Target, a bacterial DUF433 domain-containing protein: MIDWSTCPAVERDPARVSGAWLFCGTRVPVAALFENLEDDASVHQFVEWFPGVTMEQARTVLEQSARSALAVA

Starting antibody Fv: VH: QVQLVQSGAEVKKPGASVKVSCKGSGYTFTRHWLHWVRQAPGQRLEWIGEIHPDDGYTRYNQKFKGRVTLTVDISASTAYMELSSLRSEDTAVYYCARFNNDQGAFDIWGQGTLVTVSS VL: DVVMTQSPLSLPVTPGEPASISCRSSQSLVRSGGNVQLNWYLQKPGQSPQLLIYGVSNRFSGVPDRFSGSGSGTDFTLKISRVEAEDVGVYYCMQMNPSALTFGQGTKVEIK

Computed backbone of the complex, before any changes:
């Protein structure tokens, strides 16, 4: 399970999007990145389609996921 | 003042190549995708492709089938579009456009470059 | 590719009267995550395109409030509440989803 509380690119607010983890300064759930990647989108396409999300934020989320996968493995 | 300034008009023969430049100023060049769009006489706008200057990411309209190459020179804040194997139907005005990520739209356009392909 | 179809293609308007331009997509523009990216551009005679509306309904900075955008799914509309002489030109809708960016055919708005 990824601990998003240590990720500087994301935030959570119980009043926003049912407390989902969001890219900072947006209403875009972190899960939307992964759902769009599953639909064969690139990270660049995702960032262009979801205004307010930056390439740096998307890269940071991916790095957090990779660190979590390596730590578990 | 944010602006994109393109190179001058070109006249080419079928089978040749053309390289159009687009110089950005007044903003951080590496923070914005640049897109290329063309408009043949009396026709709709047609997307050619995009480049992200920071990492060189490119994506192309499949219609051009490897005839287009987008590059950047970060030190000159300049993007280039090269179109090869030119045909008469490539006669068009070619635009570069800056993508504003906060809006999801092209907020700044170059002045356009007329490329004429004729025998 | 997503086909964008505008109507009408030609729209002569008397100054001071409203105008309405339709843009329809061949498939839904809604991405996973609920976002829709549909933009409107104006190309005035002899000029490069300029942004009017982004994200369906948001006016770009400096665009007069007589311009408004609306729509969802596959059906989108640009409205001009009172056309002025400087509003002449060709209006294009554009979509960015899914693979290639595509524009509508354009709607030429002219006075008279």
């Amino acid at each position: 399970m990824i601990d998003w509380s240590t990720c500087p690119a994301v935030e959570r607010d119980p009043a926003r999007v049912s407390g989902a983890w969001l890219f900072c300064g947006t209403r875009v759930p972190v899960a939307a990145l992964f759902e769009n990647l599953e639909d064969d989108a690139s990270v660049h396409q995702f960032v262009e389609w979801f205004p307010g999300v930056t390439m740096e934020q998307a890269r940071t989320v991916l790095e957090q996921s990779a660190r979590s996968a390596l730590a578990v493995a | 003042q944010v602006q994109l300034v393109q190179s001058g008009a070109e006249v080419k023969k079928p089978g040749a190549s053309v390289k159009v430049s687009c110089k950005g100023s007044g903003y951080t060049f590496t923070r914005h995708w640049l897109h290329w769009v063309r408009q043949a006489p009396g026709q709709r706008l047609e997307w050619i492709g995009e480049i992200h200057p920071d990492d060189g990411y490119t994506r192309y309209n499949q219609k051009f089938k490897g005839r287009v190459t987008l590059t950047v020179d970060i030190s000159a804040s300049t993007a280039y579009m090269e179109l090869s194997s030119l045909r008469s139907e490539d006669t068009a005005v070619y635009y570069c456009a800056r993508f504003n990520n906060d809006q999801g739209a092209f907020d700044i356009w170059g002045q356009g470059t007329l490329v004429t392909v004729s025998s | 590719d997503v086909v964008m179809t505008q109507s009408p293609l030609s729209l002569p308007v008397t100054p001071g009267e409203p105008a309405s331009i339709s843009c329809r997509s061949s498939q839904s523009l809604v991405r996973s995550g609920g976002n829709v990216q549909l933009n409107w551009y104006l190309q005035k005679p002899g000029q490069s395109p300029q942004l009017l509306i982004y994200g369906v309904s948001n006016r770009f900075s400096g665009v007069p409030d007589r311009f408004s955008g609306s729509g969802s799914g596959t059906d989108f509309t640009l409205k001009i509440s009172r056309v002025e002489a400087e509003d002449v030109g060709v209006y294009y809708c554009m979509q960015m989803n899914p693979s290639a960016l595509t524009f509508g055919q354009g709607t030429k708005v002219e006075i008279k």

The site comprises a helical stretch bearing Glu35, Asn36, Glu38 and Asp39, another from His44 to Trp49, a loop from Phe50 to Thr54, and helical Met55 and Arg59. Binder residues are marked HC (heavy chain) or LC (light chain) and numbered sequentially along each chain; unmarked residues belong to the target. None of these binders has been made or assayed, and all structures and binding effects are predictions. Each candidate is built on and compared with the reference, the best design so far, and its changes are kept only where stated.

## Candidate 1

LC Ser32→Lys replaces a residue hydrogen-bonded to Glu35 and Asn36, and LC Met96→Gly removes a side chain resting on Glu48. If both changes were made, binding would probably be compromised. The complex cannot be modelled reliably, so contacts offer no explanation.

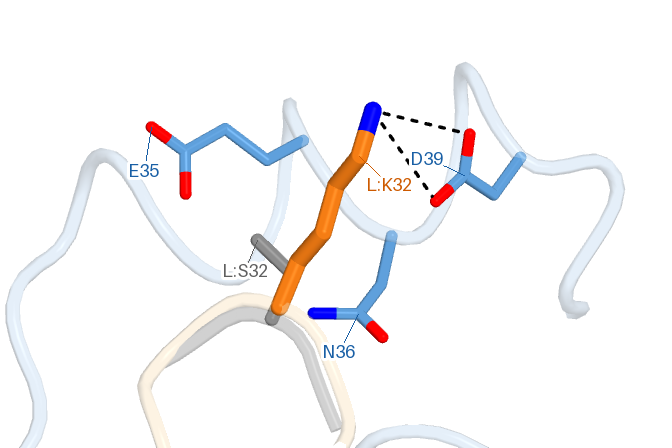
LC Ser32→Lys near Glu35, Asn36 and Asp39, with the old side chain gray, the new orange and target residues blue. The close-ups each come from a single predicted structure, whose polar contacts are dashed; the text counts only contacts that most of the models share.

## Candidate 2

HC His52→Tyr alters a CDR-H2 residue lying against His44. Predicted binding goes up, and this candidate becomes the reference. Tyrosine keeps His44 and also reaches Met55, suggesting that the larger ring buries more nonpolar surface.

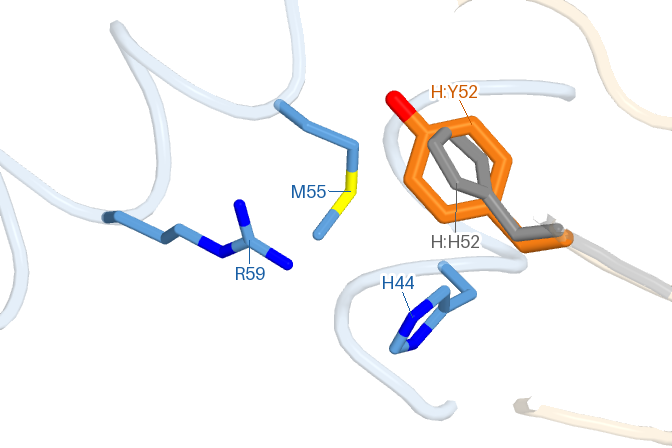
HC His52→Tyr with His44, Met55 and Arg59.

## Candidate 3

HC Tyr57→Ala removes a ring that contacts His44 and hydrogen-bonds to Ser42; HC Phe99→Met replaces one covering Glu48. Introducing the pair decreases modelled affinity. Alanine retains only His44 and methionine scarcely reaches Glu48, so either lost ring could be responsible.

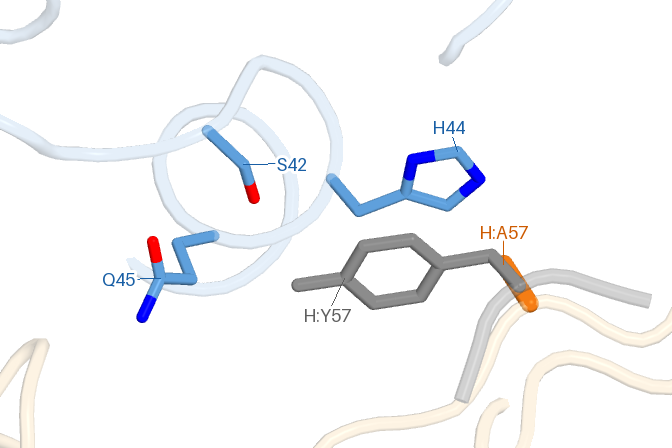
HC Tyr57→Ala with Ser42, His44 and Gln45.

## Candidate 4

HC Asp55→Asn neutralizes a CDR-H2 residue that hydrogen-bonds to His44 and forms a salt bridge with Arg59. In this mutant, predicted binding is greatly diminished. No dependable pose emerges, but the similar size of the two side chains points to the lost charge.

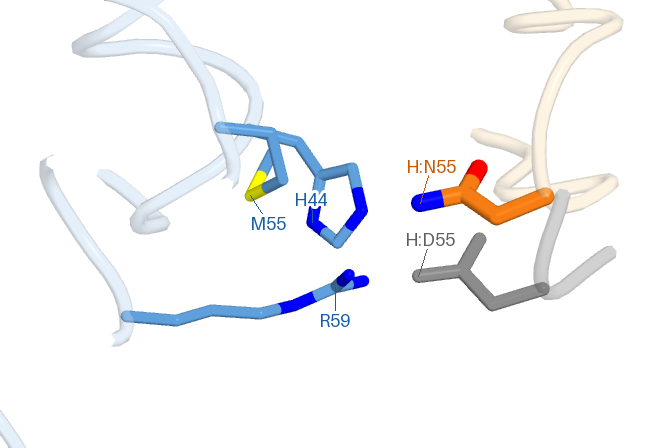
HC Asp55→Asn with His44, Met55 and Arg59.

## Candidate 5

LC Arg31→Met replaces a CDR-L1 residue that hydrogen-bonds to Asn36 and lies across Trp49 and Phe50. LC Met96→Val alters a CDR-L3 contact with Glu48 and Trp49. Weaker binding is computed for the pair. The new methionine keeps only Trp49, which valine merely brushes, so reduced packing at either position may be the cause.

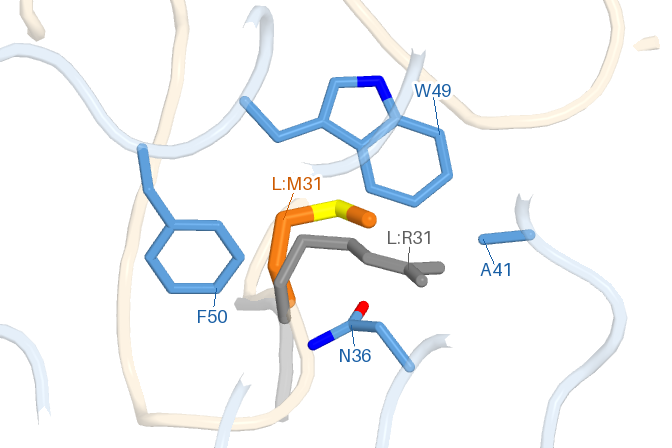
LC Arg31→Met with Asn36, Trp49 and Phe50.

## Candidate 6

LC Arg31→Gln replaces the same arginine, while LC Gln37→Tyr enlarges a residue against Trp49 and Pro51. Evaluated together, the changes hurt predicted binding. Tyrosine keeps both partners, but the new glutamine hardly meets Trp49, making the contacts lost at LC position 31 the likelier reason.

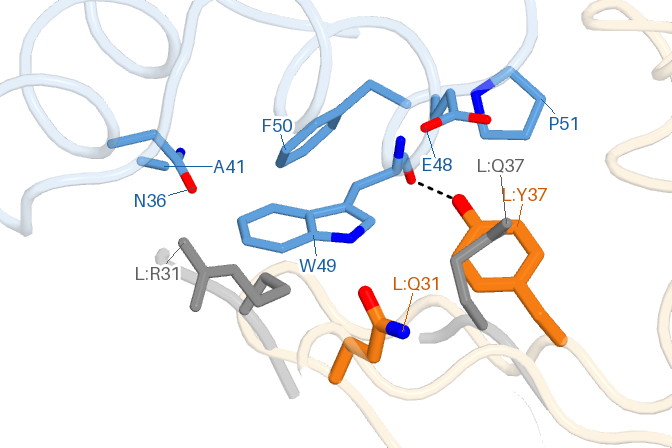
LC Gln37→Tyr and LC Arg31→Gln with Asn36, Trp49, Phe50 and Pro51.

## Candidate 7

LC Arg31→Pro again replaces the arginine on Asn36, Trp49 and Phe50, and LC Ser32→Arg alters a neighbor whose backbone bonds to Asn36. If both were made, binding would probably improve, and both enter the reference. Proline holds the two aromatic rings, while the new arginine keeps the backbone bond, lies along Glu35 and forms salt bridges with Glu38 and Asp39. Charge pairing with preserved packing plausibly explains the gain, though neither change is isolated.

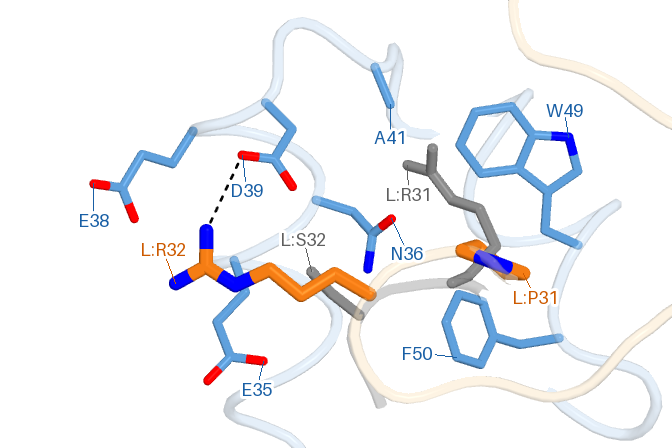
LC Ser32→Arg and LC Arg31→Pro with Glu35, Glu38, Asp39, Trp49 and Phe50.

## Candidate 8

LC Met96→Gln makes a side chain on Glu48 more polar. Predicted binding stays about level. Glutamine leans on Trp49 instead, apparently trading one contact for a comparable one.

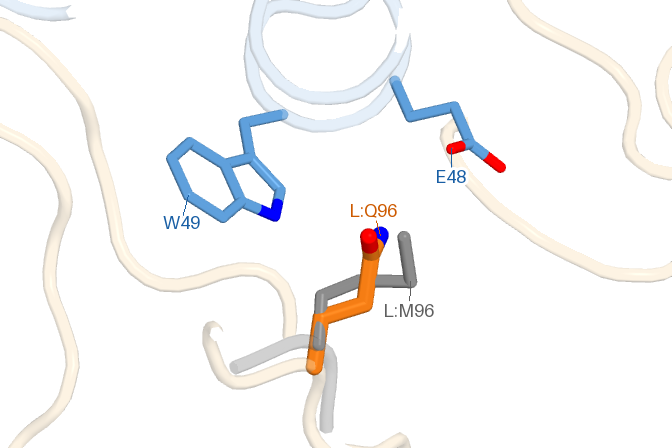
LC Met96→Gln with Glu48 and Trp49.

## Candidate 9

HC Phe99→Ser and LC Met96→Thr shorten two side chains that press on Glu48. Introducing them sharply decreases predicted affinity. Serine makes no lasting contact and threonine only grazes Trp49. New salt bridges elsewhere seem unable to offset the packing lost around Glu48.

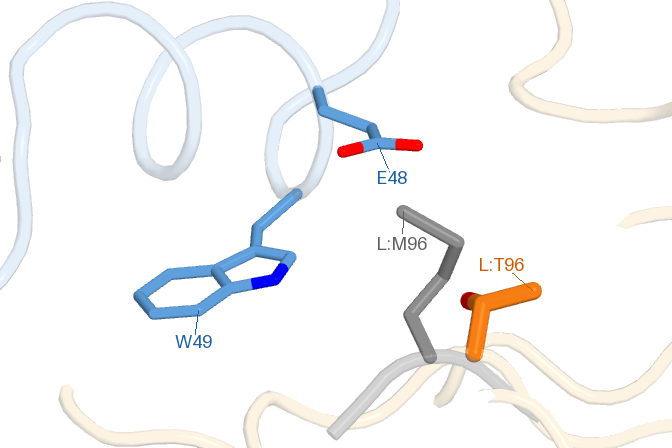
LC Met96→Thr with Glu48 and Trp49.

## Candidate 10

HC Asp55→Ser removes the carboxylate engaging His44 and Arg59, and HC Tyr57→Asn the ring on Ser42 and His44. The mutant's computed binding is severely diminished. Its placement is too uncertain to assign contacts, although the result fits a need for charge at HC position 55.

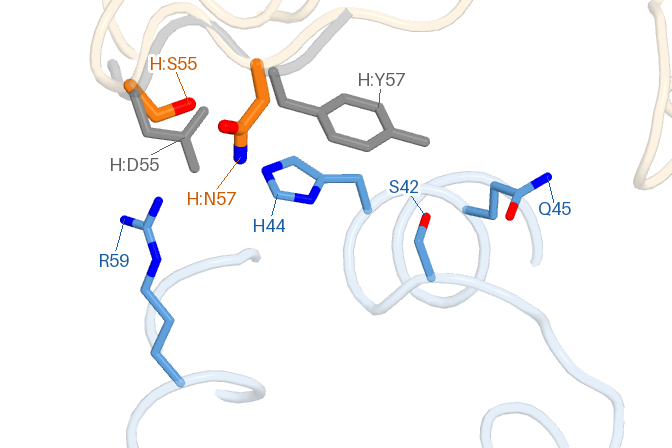
HC Tyr57→Asn and HC Asp55→Ser, overlaid on the reference pose, with Ser42, His44 and Arg59.

## Candidate 11

HC Trp33→Phe shrinks a CDR-H1 ring touching His44, Val47, Glu48 and Met55; HC Gln103→Ile alters a marginal contact with Pro51. Tighter binding is computed, and both changes are carried forward. Phenylalanine keeps all but Val47, and isoleucine remains marginal, so the contacts do not explain the gain.

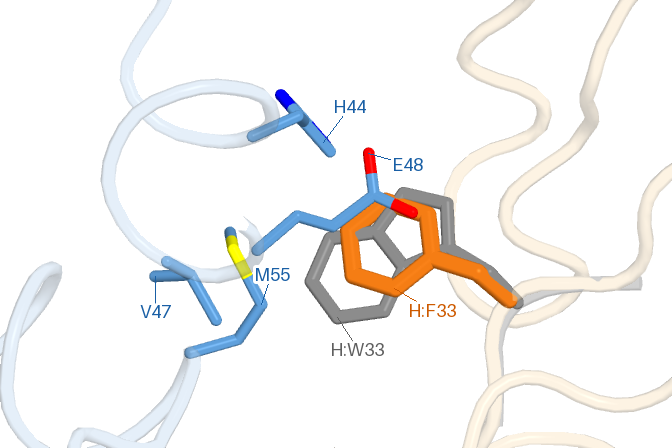
HC Trp33→Phe with His44, Val47, Glu48 and Met55.

## Candidate 12

HC Phe33→Ile removes the ring on His44, Glu48 and Met55, and HC Asp102→Arg reverses a charge at the edge of Pro51 and Gly52. On evaluation, the pair hurts modelled binding. Isoleucine keeps only Glu48 while arginine stays peripheral, which suggests that the ring matters.

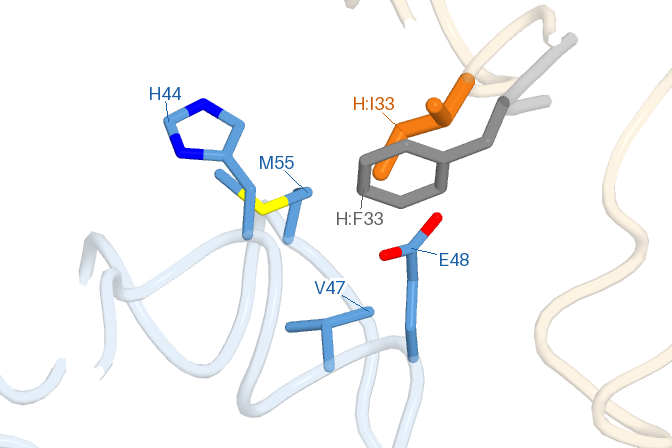
HC Phe33→Ile with His44, Glu48 and Met55.

## Candidate 13

HC Phe99→Asp replaces the CDR-H3 ring on Glu48, and LC Gly33→Phe adds bulk where glycine skims Glu35 and Phe50. With both changes, binding would probably be badly compromised. The new phenylalanine meets Ala32, Glu35 and Phe50, but aspartate puts negative charge beside Glu48. Repulsion, with packing lost elsewhere, probably outweighs the added contacts.

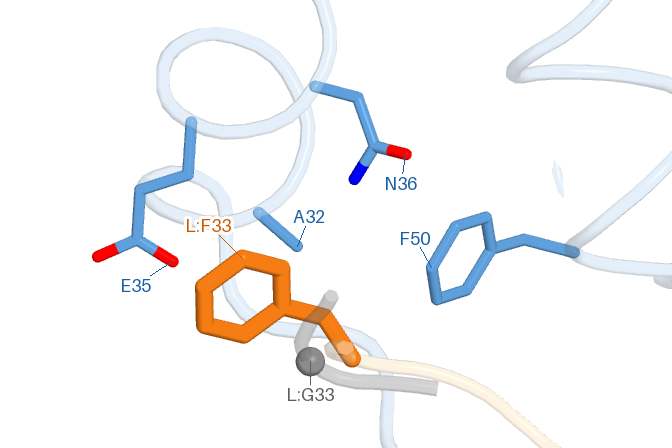
LC Gly33→Phe with Ala32, Glu35 and Phe50.

## Candidate 14

HC His35→Asn shortens a hydrogen-bond partner of Glu48, and LC Arg32→His replaces the residue bridging Glu38 and Asp39. Expected binding goes down. Asparagine has no stable target contact; histidine keeps Glu35 and Asn36 but trades the salt bridges for a hydrogen bond to Asp39. Either loss could contribute.

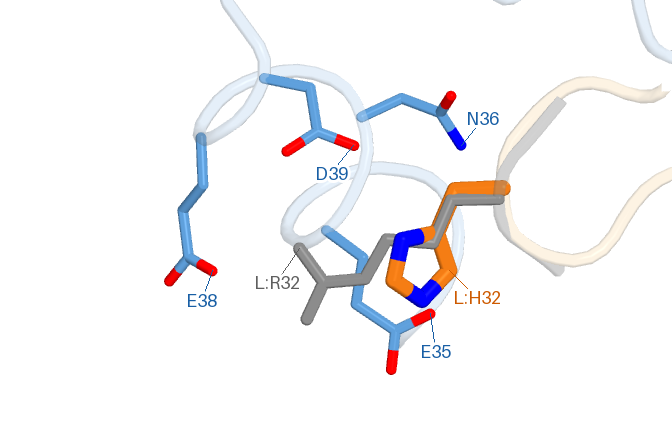
LC Arg32→His with Glu35, Asn36, Glu38 and Asp39.

## Candidate 15

HC Asp102→Leu alters a residue that only brushes Pro51 and Gly52. Introducing it leaves predicted affinity essentially unchanged. Leucine is equally peripheral, so its nonpolar surface presumably finds little to bury.

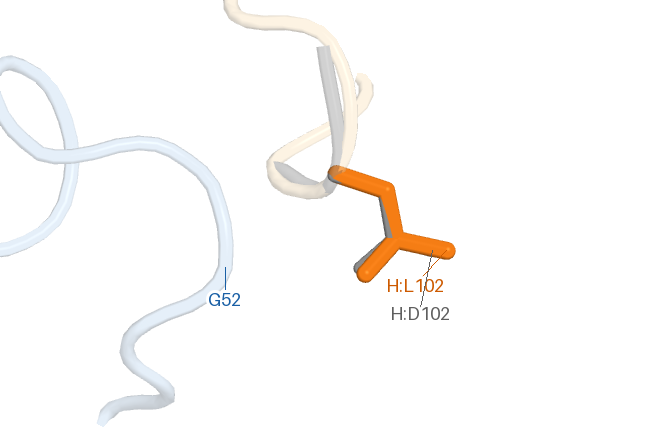
HC Asp102→Leu with Gly52.

## Candidate 16

HC Arg31→His replaces a CDR-H1 residue in faint contact with Glu56. The mutant's modelled binding is roughly preserved. Histidine makes no persistent contact, implying that the arginine contributes little.

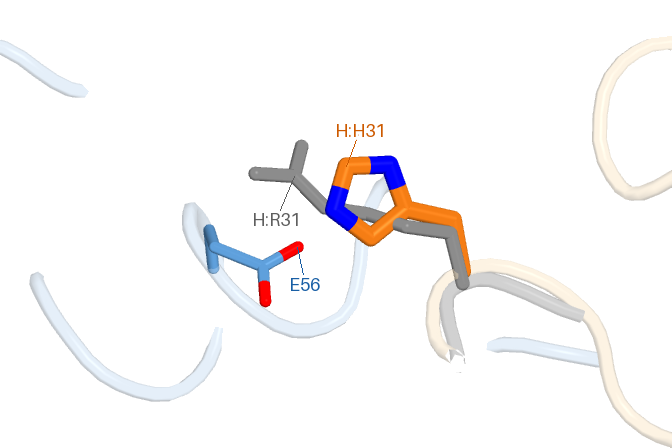
HC Arg31→His with Glu56.

## Candidate 17

LC Pro31→Tyr replaces the residue on Trp49 and Phe50, and LC Gln37→Arg the one on Pro51. Weaker binding is computed. The new arginine keeps Pro51 and adds packing and a hydrogen bond at Trp49, but tyrosine finds no steady partner. Neighboring LC Arg32 loses Glu35, Asn36 and Glu38, perhaps because the loop shifts.

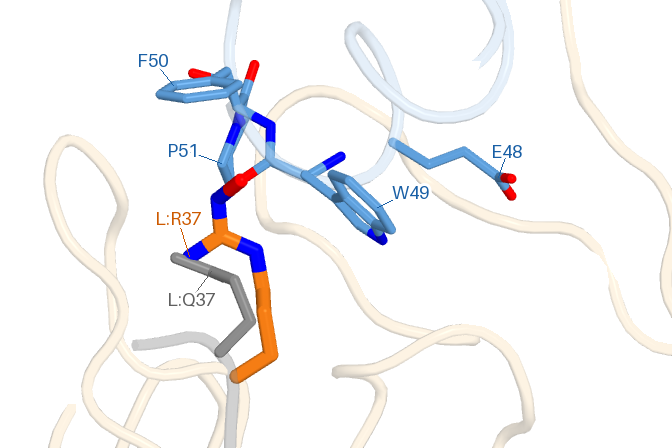
LC Gln37→Arg with Trp49, Phe50 and Pro51.

## Candidate 18

HC Tyr52→Trp enlarges the ring on His44 and Met55. When evaluated, it neither clearly helps nor hurts predicted binding. Tryptophan touches the same residues, suggesting that tyrosine already covers the available surface.

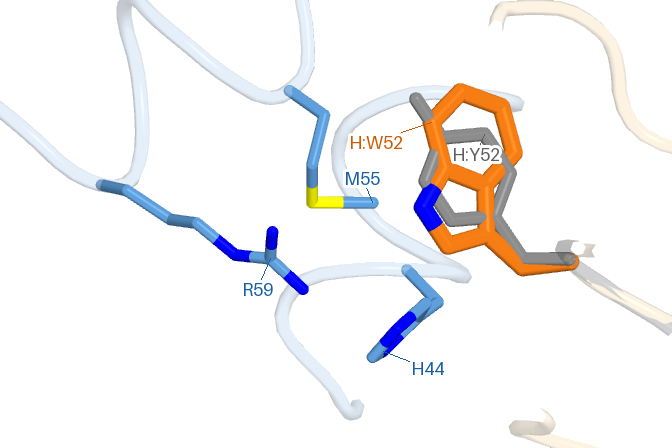
HC Tyr52→Trp with His44, Met55 and Arg59.

## Final design and target preferences

Candidate 11 ranks best overall and is predicted to bind far better than the start. It carries HC Trp33→Phe, HC His52→Tyr, HC Gln103→Ile, LC Arg31→Pro and LC Ser32→Arg.

Final sequence: VH: QVQLVQSGAEVKKPGASVKVSCKGSGYTFTRHFLHWVRQAPGQRLEWIGEIYPDDGYTRYNQKFKGRVTLTVDISASTAYMELSSLRSEDTAVYYCARFNNDIGAFDIWGQGTLVTVSS VL: DVVMTQSPLSLPVTPGEPASISCRSSQSLVPRGGNVQLNWYLQKPGQSPQLLIYGVSNRFSGVPDRFSGSGSGTDFTLKISRVEAEDVGVYYCMQMNPSALTFGQGTKVEIK

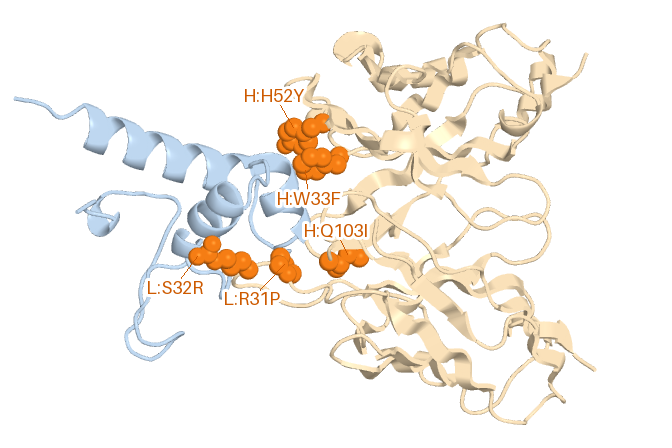
The final complex, with the target pale blue, the binder pale orange and side chains differing from the start as orange spheres.

The predictions favor complementary charges around a well-packed center. HC Asp55 pairs with target Arg59, the preference best supported by a single change, and LC Arg32 faces Glu38 and Asp39. Aromatic side chains are favored at HC positions 33, 52, 57 and 99, covering His44, Glu48 and Met55, with tyrosine or tryptophan serving at HC position 52. HC His35 hydrogen-bonds to Glu48, compact LC Pro31 fits against Trp49 and Phe50, and LC position 96 accepts a long, flexible methionine or glutamine.

The predictions disfavor neutralizing HC Asp55. On the less direct evidence of paired changes, they also disfavor stripping the central rings, shortening LC Met96, adding an acid at HC position 99, or losing the Phe50 contact at LC position 31. The single changes at peripheral HC positions 31 and 102 make little predicted difference.